# Shaping a minibinder for a chagasin domain protein

The target is a proteinase inhibitor I42 chagasin domain-containing protein from an unclassified Spirochaetota bacterium, or possibly one domain of it. Its site spans several strands and their adjoining loops, offering exposed backbone alongside aromatic and charged side chains.

Target sequence: MEKTDAIQLKGMTNVTAAIGDEFVYSGVVHGSVGFTMSYQFDGDPAIEMTGETLEYFHPEKMKAGMKGADEATLTWKFKAVAAGKVTVHFIKEYRFKEESRETIKIIVK

Starting minibinder, 91 residues: NRAIDALKELLRQVTNPKIRKVLRELIEYLERRLAAPNGGFHLPEIFYFYLDDDYDYYDDYDDYDGEVLVLDLKSLRFYVMNENGPTLLVQ

A model of the two together, with the target as the first chain:
Amino acid sequence: MEKTDAIQLKGMTNVTAAIGDEFVYSGVVHGSVGFTMSYQFDGDPAIEMTGETLEYFHPEKMKAGMKGADEATLTWKFKAVAAGKVTVHFIKEYRFKEESRETIKIIVK
Amino acid sequence: NRAIDALKELLRQVTNPKIRKVLRELIEYLERRLAAPNGGFHLPEIFYFYLDDDYDYYDDYDDYDGEVLVLDLKSLRFYVMNENGPTLLVQ
């Protein structure tokens, strides 16, 4: 086995990982009408964001320019780049105010 | 930041208090997120703000006959939309 699947962070509380391990976090956003998401790292600089993708629920409506058509699954990708302890917060927001967060503690060895 | 600068310029020119409130809130959010150390956020390319205080906008927004503030952050175009089309907020 030459590859390791990315670690799905959603729903986890504590994760132990190695340098080079990859992570993903996904959430539903509807940015144009105010449903957004942010993330914040606290602790050691052990993990870096490496990618962001959006998968729109209705790409045909996006192409047609329809108001509010941008509901999507947002996926962030991360990679462990150094040993250390880091906490990541994924923050769901409505109209620029935090509505909930998911907090995951990661130890990279 | 170009989007923040453009929104601040719009805020200086606009007198409608509902629009001014949205602009202040968006500017403050963007400044907070851009200033945050070791973090990131998803910035949508365009925002729609229904100027009616009723926030049930997602239910059937194609039938909404009020005014929608459109803030296109990719093109930096800002206008109010209704059934008769767009009206630019600045020239």

All structures and outcomes here are computed rather than measured, so they are plausible predictions that await testing. Each variant makes substitutions in the binder and is compared with the best design so far, initially the starting sequence.

## R32->Y/P37->T

Is the R32->Y/P37->T variant predicted to be a weaker or stronger partner for the target? Apparently neither, so the starting design stays.

R32, on the binder's second helix, hydrogen-bonds to the backbone of target F96, whereas tyrosine finds no lasting contact. Loop position 37 has no steady partner as proline or threonine. The arginine's bond therefore seems dispensable.

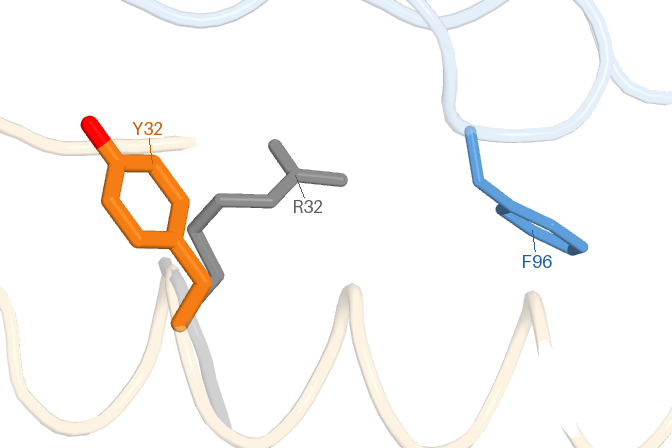
R32->Y beside target F96, with the old side chain gray, the new one orange and target residues blue. Here and below, any dashes link polar atoms that lie close in one sampled model; a bond that most other predictions lack is treated as absent in the text.

## Y48->S

What is the expected affinity change for the Y48->S variant? A decrease, and tyrosine stays.

Y48, on the binder's second strand, pairs its backbone with that of target S32 and rests against target S32, K67 and G68. Serine preserves the hydrogen bond but gives up the packing, which suggests that backbone pairing needs the ring's support.

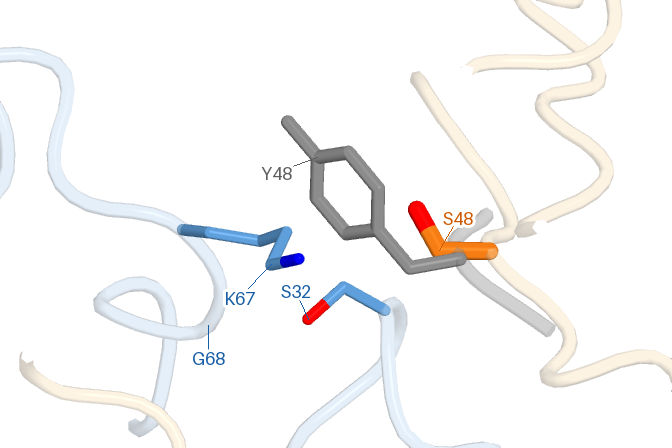
Y48->S with target S32, K67 and G68.

## G40->K/F41->L

Does predicted binding get worse or better with G40->K/F41->L? Much worse, most likely, and neither substitution is kept.

Both sit on the binder's first strand. Lysine retains glycine's backbone bond to target Y39, adding packing there and a salt bridge to target E52. Leucine lies against target S38, as phenylalanine does. Elsewhere, contacts shift, with binder R33 and P44 losing their packing on target S38 and T36, respectively. The local contacts do not explain so large a drop, and the two effects cannot be separated.

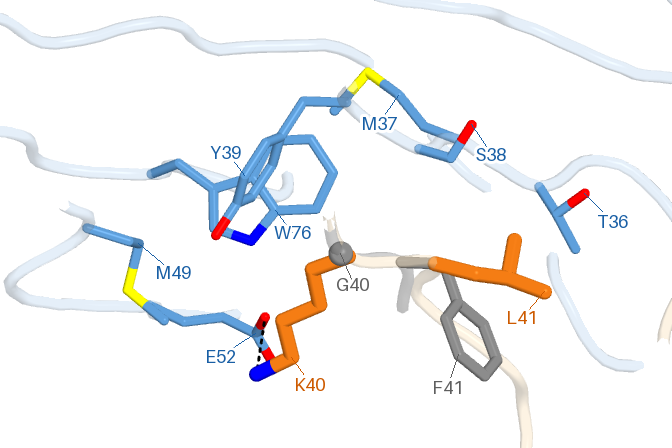
G40->K/F41->L among target residues including S38, Y39 and E52.

## P44->L

How would you describe the impact of P44->L on modelled binding? Strongly negative, most likely, so proline remains.

Either side chain in this binder loop meets target G31 and T36. With leucine, however, the flanking backbone bonds disappear: binder H42 to target M37, and binder Y48 to target S32. Proline's rigid ring probably holds the loop in a shape that lets both form.

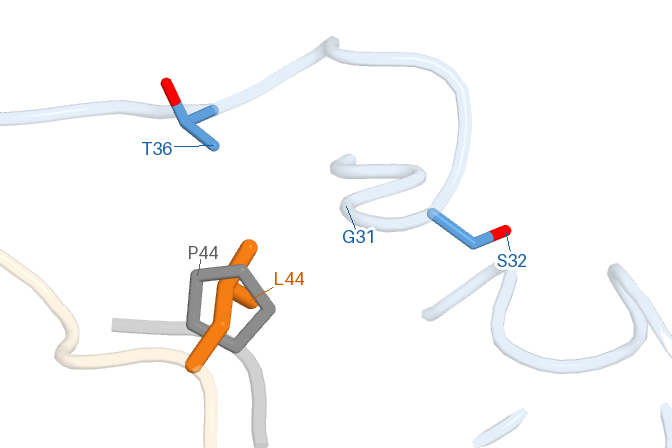
P44->L with target G31, S32 and T36.

## A36->Y/Y61->A

Should A36->Y/Y61->A be considered a gain-of-binding variant? No, the predicted effect is neutral, and it is set aside.

Both are loop positions. Binder A36 only grazes target Q40, while tyrosine packs against it and hydrogen-bonds to target D42 and the backbone of target F41. Alanine at 61 gives up packing against target K67 and G68, and binder H42 loses its bond to target E52. Gains and losses may cancel.

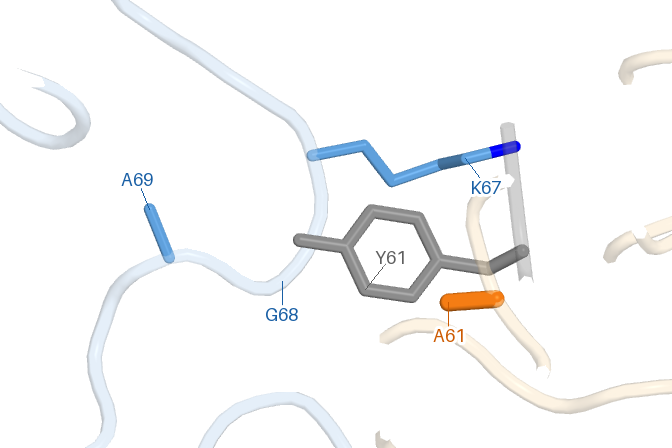
Y61->A with target K67, G68 and A69.

## Y57->H

Is Y57->H expected to make a weaker or stronger partner? Apparently neither, and histidine is not adopted.

In this binder loop, tyrosine leans on target V33 and Y94, while histidine leans on target F35 and Y94. The smaller ring seems to trade one neighbor for another of similar value.

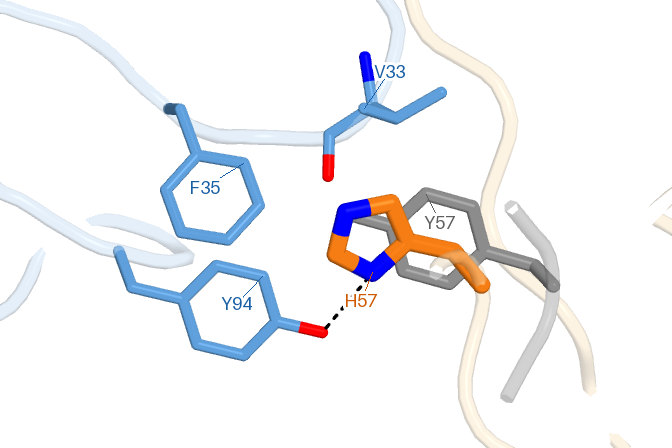
Y57->H with target V33, F35 and Y94.

## G40->M

What affinity change is expected for G40->M? A large decrease, so glycine stays.

Binder G40 pairs with the backbone of target Y39. With methionine, the binder cannot be placed reliably, leaving no new contacts to interpret. Together with the earlier lysine variant, this suggests that the first strand needs glycine's small size or backbone freedom.

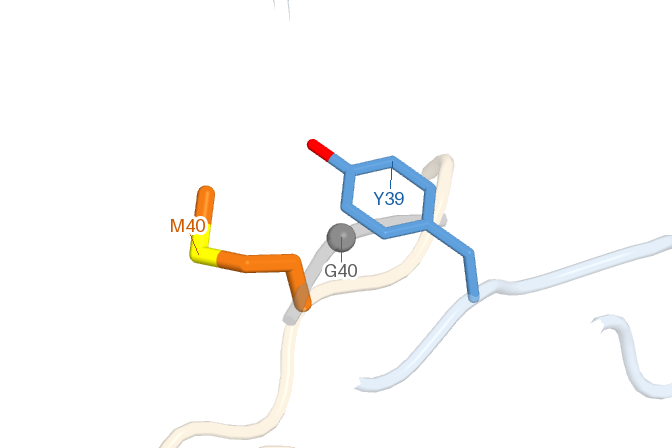
G40->M beside target Y39.

## Y57->K

Can you tell me whether computed binding gets worse or better with Y57->K? Better, most likely, and this becomes the best design so far.

Like histidine, lysine exchanges target V33 for F35 while staying against Y94. It also forms a salt bridge with target E99. Its hydrocarbon stem can lie along aromatic rings while its charged tip reaches the acid. Since histidine has the same aromatic neighbors without a benefit, the salt bridge is the likely difference.

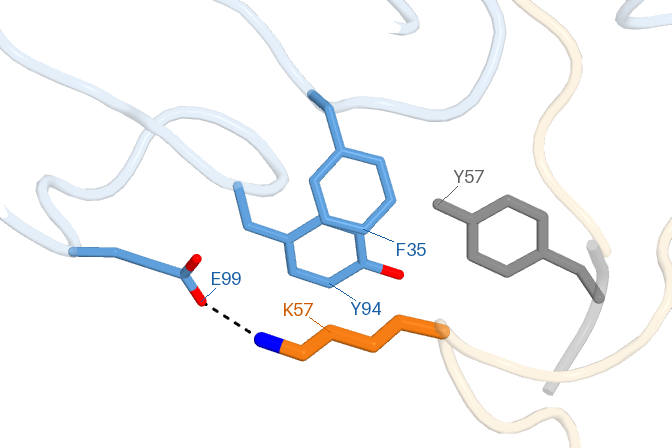
Y57->K with target F35, Y94 and E99, the old binder overlaid on the new pose.

## Y29->M/I46->V

What impact does Y29->M/I46->V have on predicted binding? A negative one, most likely, and both are dropped.

Y29, on the binder's second helix, hydrogen-bonds to target E93 and packs against both E93 and F96. Methionine keeps only the F96 contact, and binder R32 loses its bond to that residue's backbone. Position 46, on the second strand, merely brushes target S32 either way, so losing the tyrosine is the likelier cause.

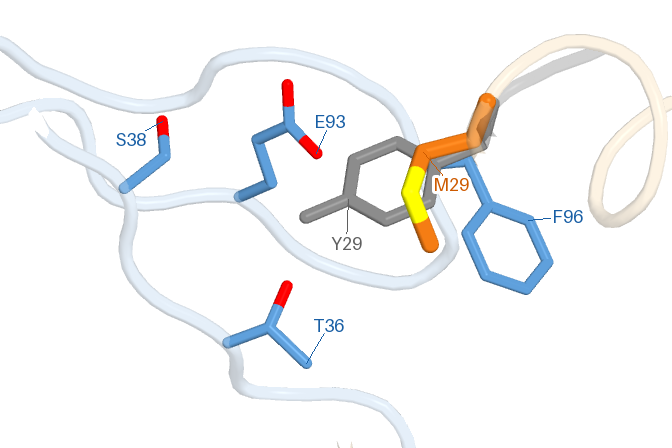
Y29->M with target T36, S38, E93 and F96.

## Y29->L/K57->A

Should Y29->L/K57->A count as a gain-of-binding variant? No, it is predicted to lose a great deal of binding and is not kept.

Leucine still meets target F96 but has no hydroxyl for target E93. Alanine still meets target Y94 but loses F35 and the E99 salt bridge. Binder R32, R33 and F49 also shed contacts. Removing partners for both target glutamates at once may explain the size of the loss.

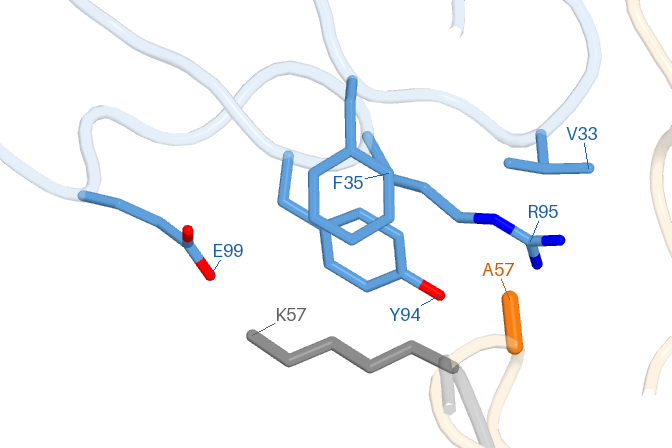
K57->A among target residues including F35, Y94 and E99.

## V22->Y/F41->W

Is V22->Y/F41->W modelled as a weaker or stronger partner? Weaker, it appears, so neither carries forward.

On the second helix, tyrosine turns valine's glancing contact with target R95 into packing. On the first strand, tryptophan keeps the contact with target S38. However, binder K21 now sits near the similarly charged target R95, and binder R33 stops packing against target S38. These costs may outweigh a new bond from the backbone of binder Y64 to target K67.

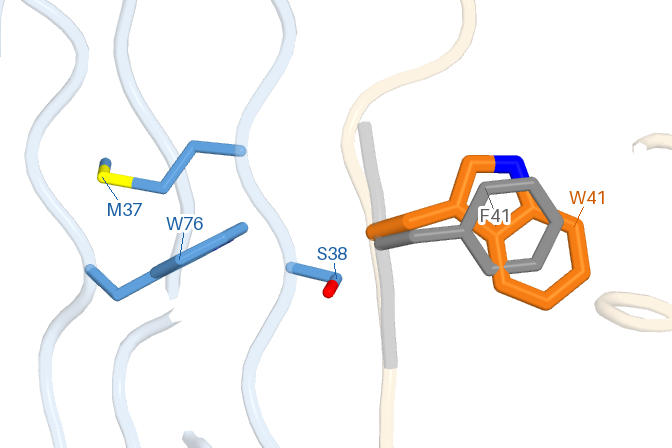
F41->W with target M37, S38 and W76.

## Y61->P

What is the expected affinity change for Y61->P? None to speak of, so the best design so far stands.

In that design, binder Y61 lies against target H30, V33 and G68 and hydrogen-bonds to the G68 backbone. Proline retains only V33. Meanwhile, binder H42 gains target V29 and loses its bond to target E52. As the alanine variant also suggests, this loop seems able to spare the tyrosine.

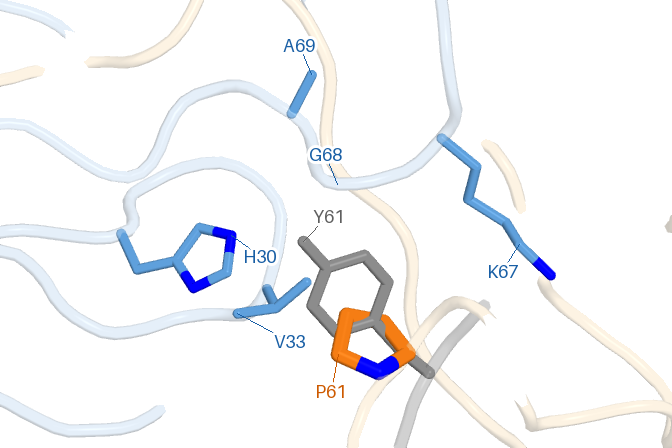
Y61->P with target H30, V33, K67, G68 and A69.

## D56->P/Y61->P

Does modelled binding get worse or better with D56->P/Y61->P? Better, most likely, and both join K57 in the best design so far.

Binder D56 has no lasting target contact, but P56 hydrogen-bonds through its backbone to target Y94. P61 gives up tyrosine's hydrogen bond and rests against target V33, K67 and G68. Nearby, binder Y55 gains target R95, and binder D59 gains target H30. Because Y61->P alone is neutral, P56 appears to make the difference, alone or together with P61, perhaps by stiffening the loop into a shape that fits.

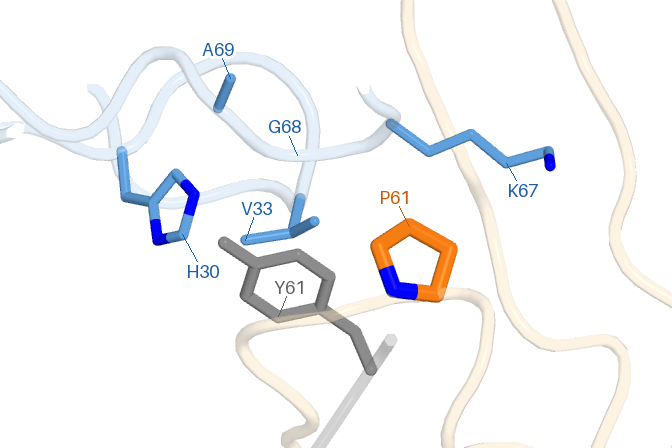
Y61->P in the paired variant, with target H30, V33, K67, G68 and A69.

## V22->I/I46->H

How would you describe the impact of V22->I/I46->H on computed binding? Negative, most likely, and the pair is discarded.

Binder position 22 skims target R95, and as isoleucine also F96, while position 46 skims target S32 before and after. These faint contacts explain little. The cost may be indirect, since binder P56, D59 and P61 lose contacts with target Y94, H30 and K67, respectively.

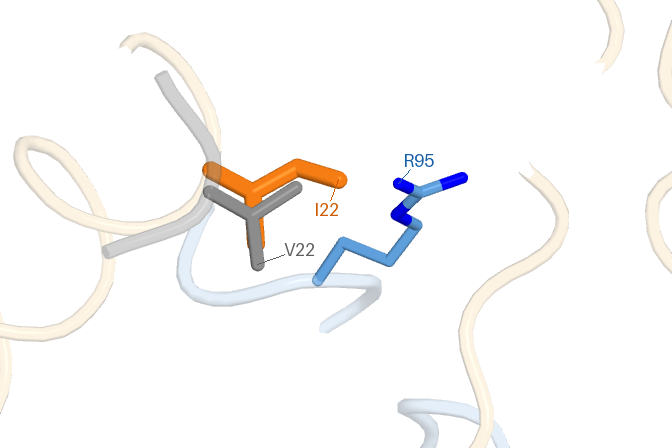
V22->I beside target R95.

## I46->H/F47->M

Should I46->H/F47->M be considered a gain-of-binding variant? No, predicted binding falls sharply, and neither is retained.

On the second strand, histidine only grazes target G31 and S32, while methionine replaces phenylalanine against target F96. A flexible chain may be a poor stand-in for contact between aromatic rings, though its effect is not isolated. Binder H42, P44 and P56 also lose contacts.

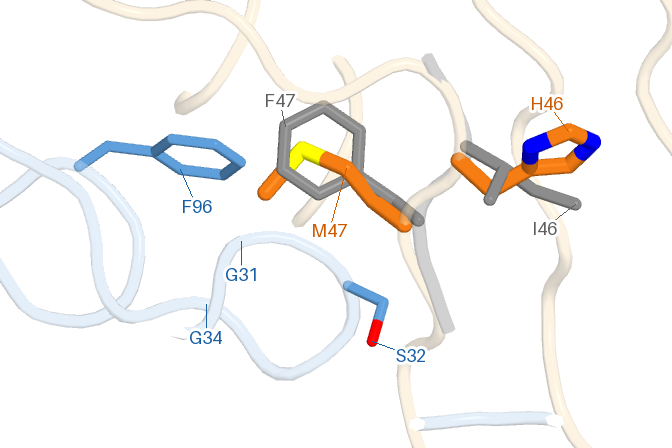
I46->H/F47->M with target G31, S32, G34 and F96.

## Y48->M

Is the Y48->M variant predicted to be a weaker or stronger partner? Much weaker, it appears, so tyrosine remains.

Methionine keeps the backbone bond to target S32 and the packing against target S32 and K67. Contacts elsewhere are both gained and lost, with no clear explanation for the drop. Since serine also fares poorly, tyrosine's broad, rigid ring may be what suits this surface.

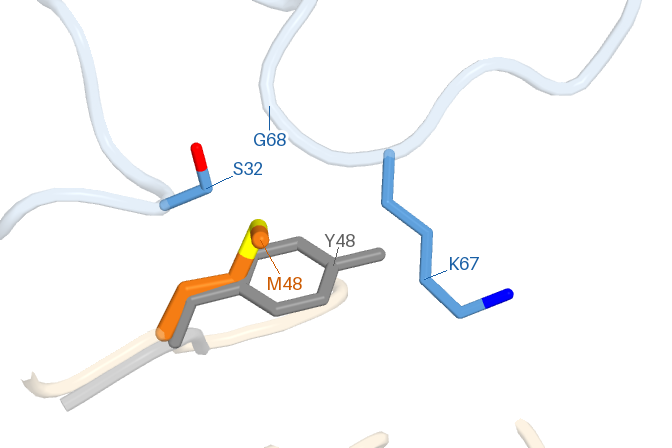
Y48->M with target S32, K67 and G68.

## I46->H/Y55->E

What affinity change is expected for I46->H/Y55->E? A decrease, and both are left behind.

Histidine again stays at the fringe of the interface. Binder loop residue Y55 lies against target R95, but glutamate, despite its complementary charge, forms no salt bridge there and only brushes target Y94. Binder K57 also loses its packing against target F35 and Y94, suggesting a less well seated loop.

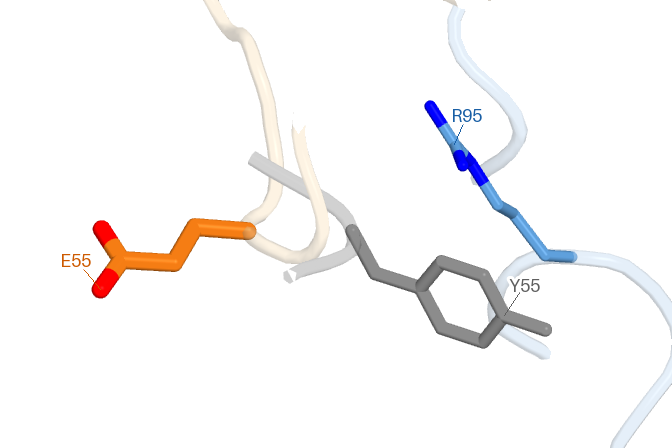
Y55->E beside target R95.

## I46->H/M81->T

Can you tell me whether predicted binding gets worse or better with I46->H/M81->T? Worse, most likely, so neither is adopted.

Before and after, position 46 scarcely reaches target S32, and position 81, on the fourth strand, scarcely reaches target K67. Binder Y55 loses target R95, and binder P56 its bond to target Y94. Every variant containing H46 fares worse, perhaps because strands favor branched residues like isoleucine, but that substitution is never tested alone.

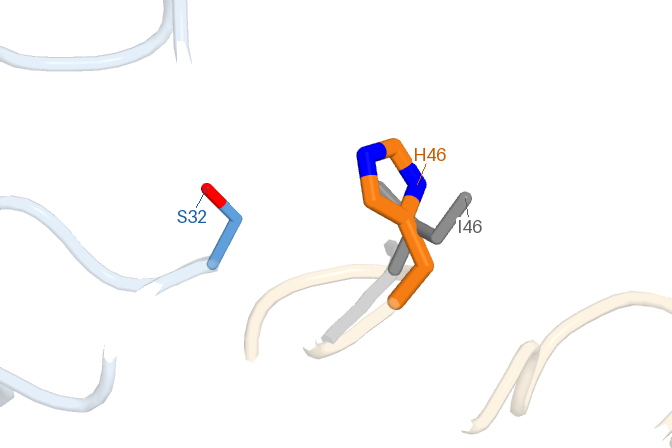
I46->H beside target S32.

## What does this target want from a binder?

The overall best design carries D56->P/Y57->K/Y61->P. It is predicted to bind far better than the starting design, with a confidently modelled interface.

Final sequence: NRAIDALKELLRQVTNPKIRKVLRELIEYLERRLAAPNGGFHLPEIFYFYLDDDYPKYDDPDDYDGEVLVLDLKSLRFYVMNENGPTLLVQ

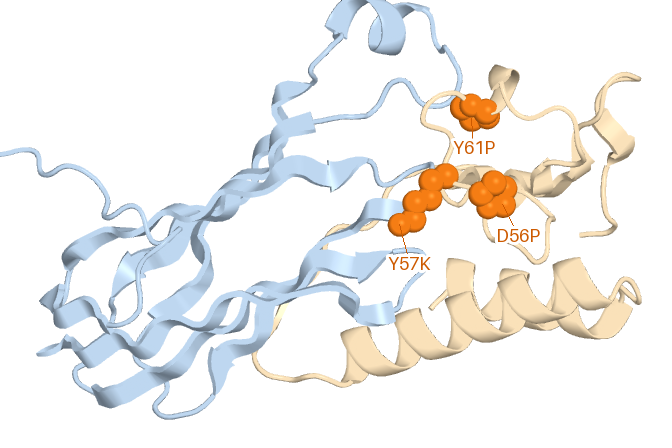
The final complex, with the target pale blue, the binder pale orange and the side chains of D56->P/Y57->K/Y61->P as orange spheres.

The predictions favor backbone pairing from binder N38, G40, H42 and Y48 to target F41, Y39, M37 and S32, respectively, supported by glycine at 40, proline at 44 and tyrosine at 48. Around target F96 they favor a hydrophobic cluster of binder L26, Y29, F47 and F49, with Y29 also hydrogen-bonding to target E93. In the binder's loop, they favor lysine at 57 to reach target E99 past F35 and Y94, prolines at 56 and 61 together, and probably tyrosine at 55 against target R95.

They argue against long side chains at binder position 40, leucine at 44, and serine or methionine at 48. Less directly, the paired substitutions caution against histidine at 46 and against removing the aromatic rings at 29 and 47.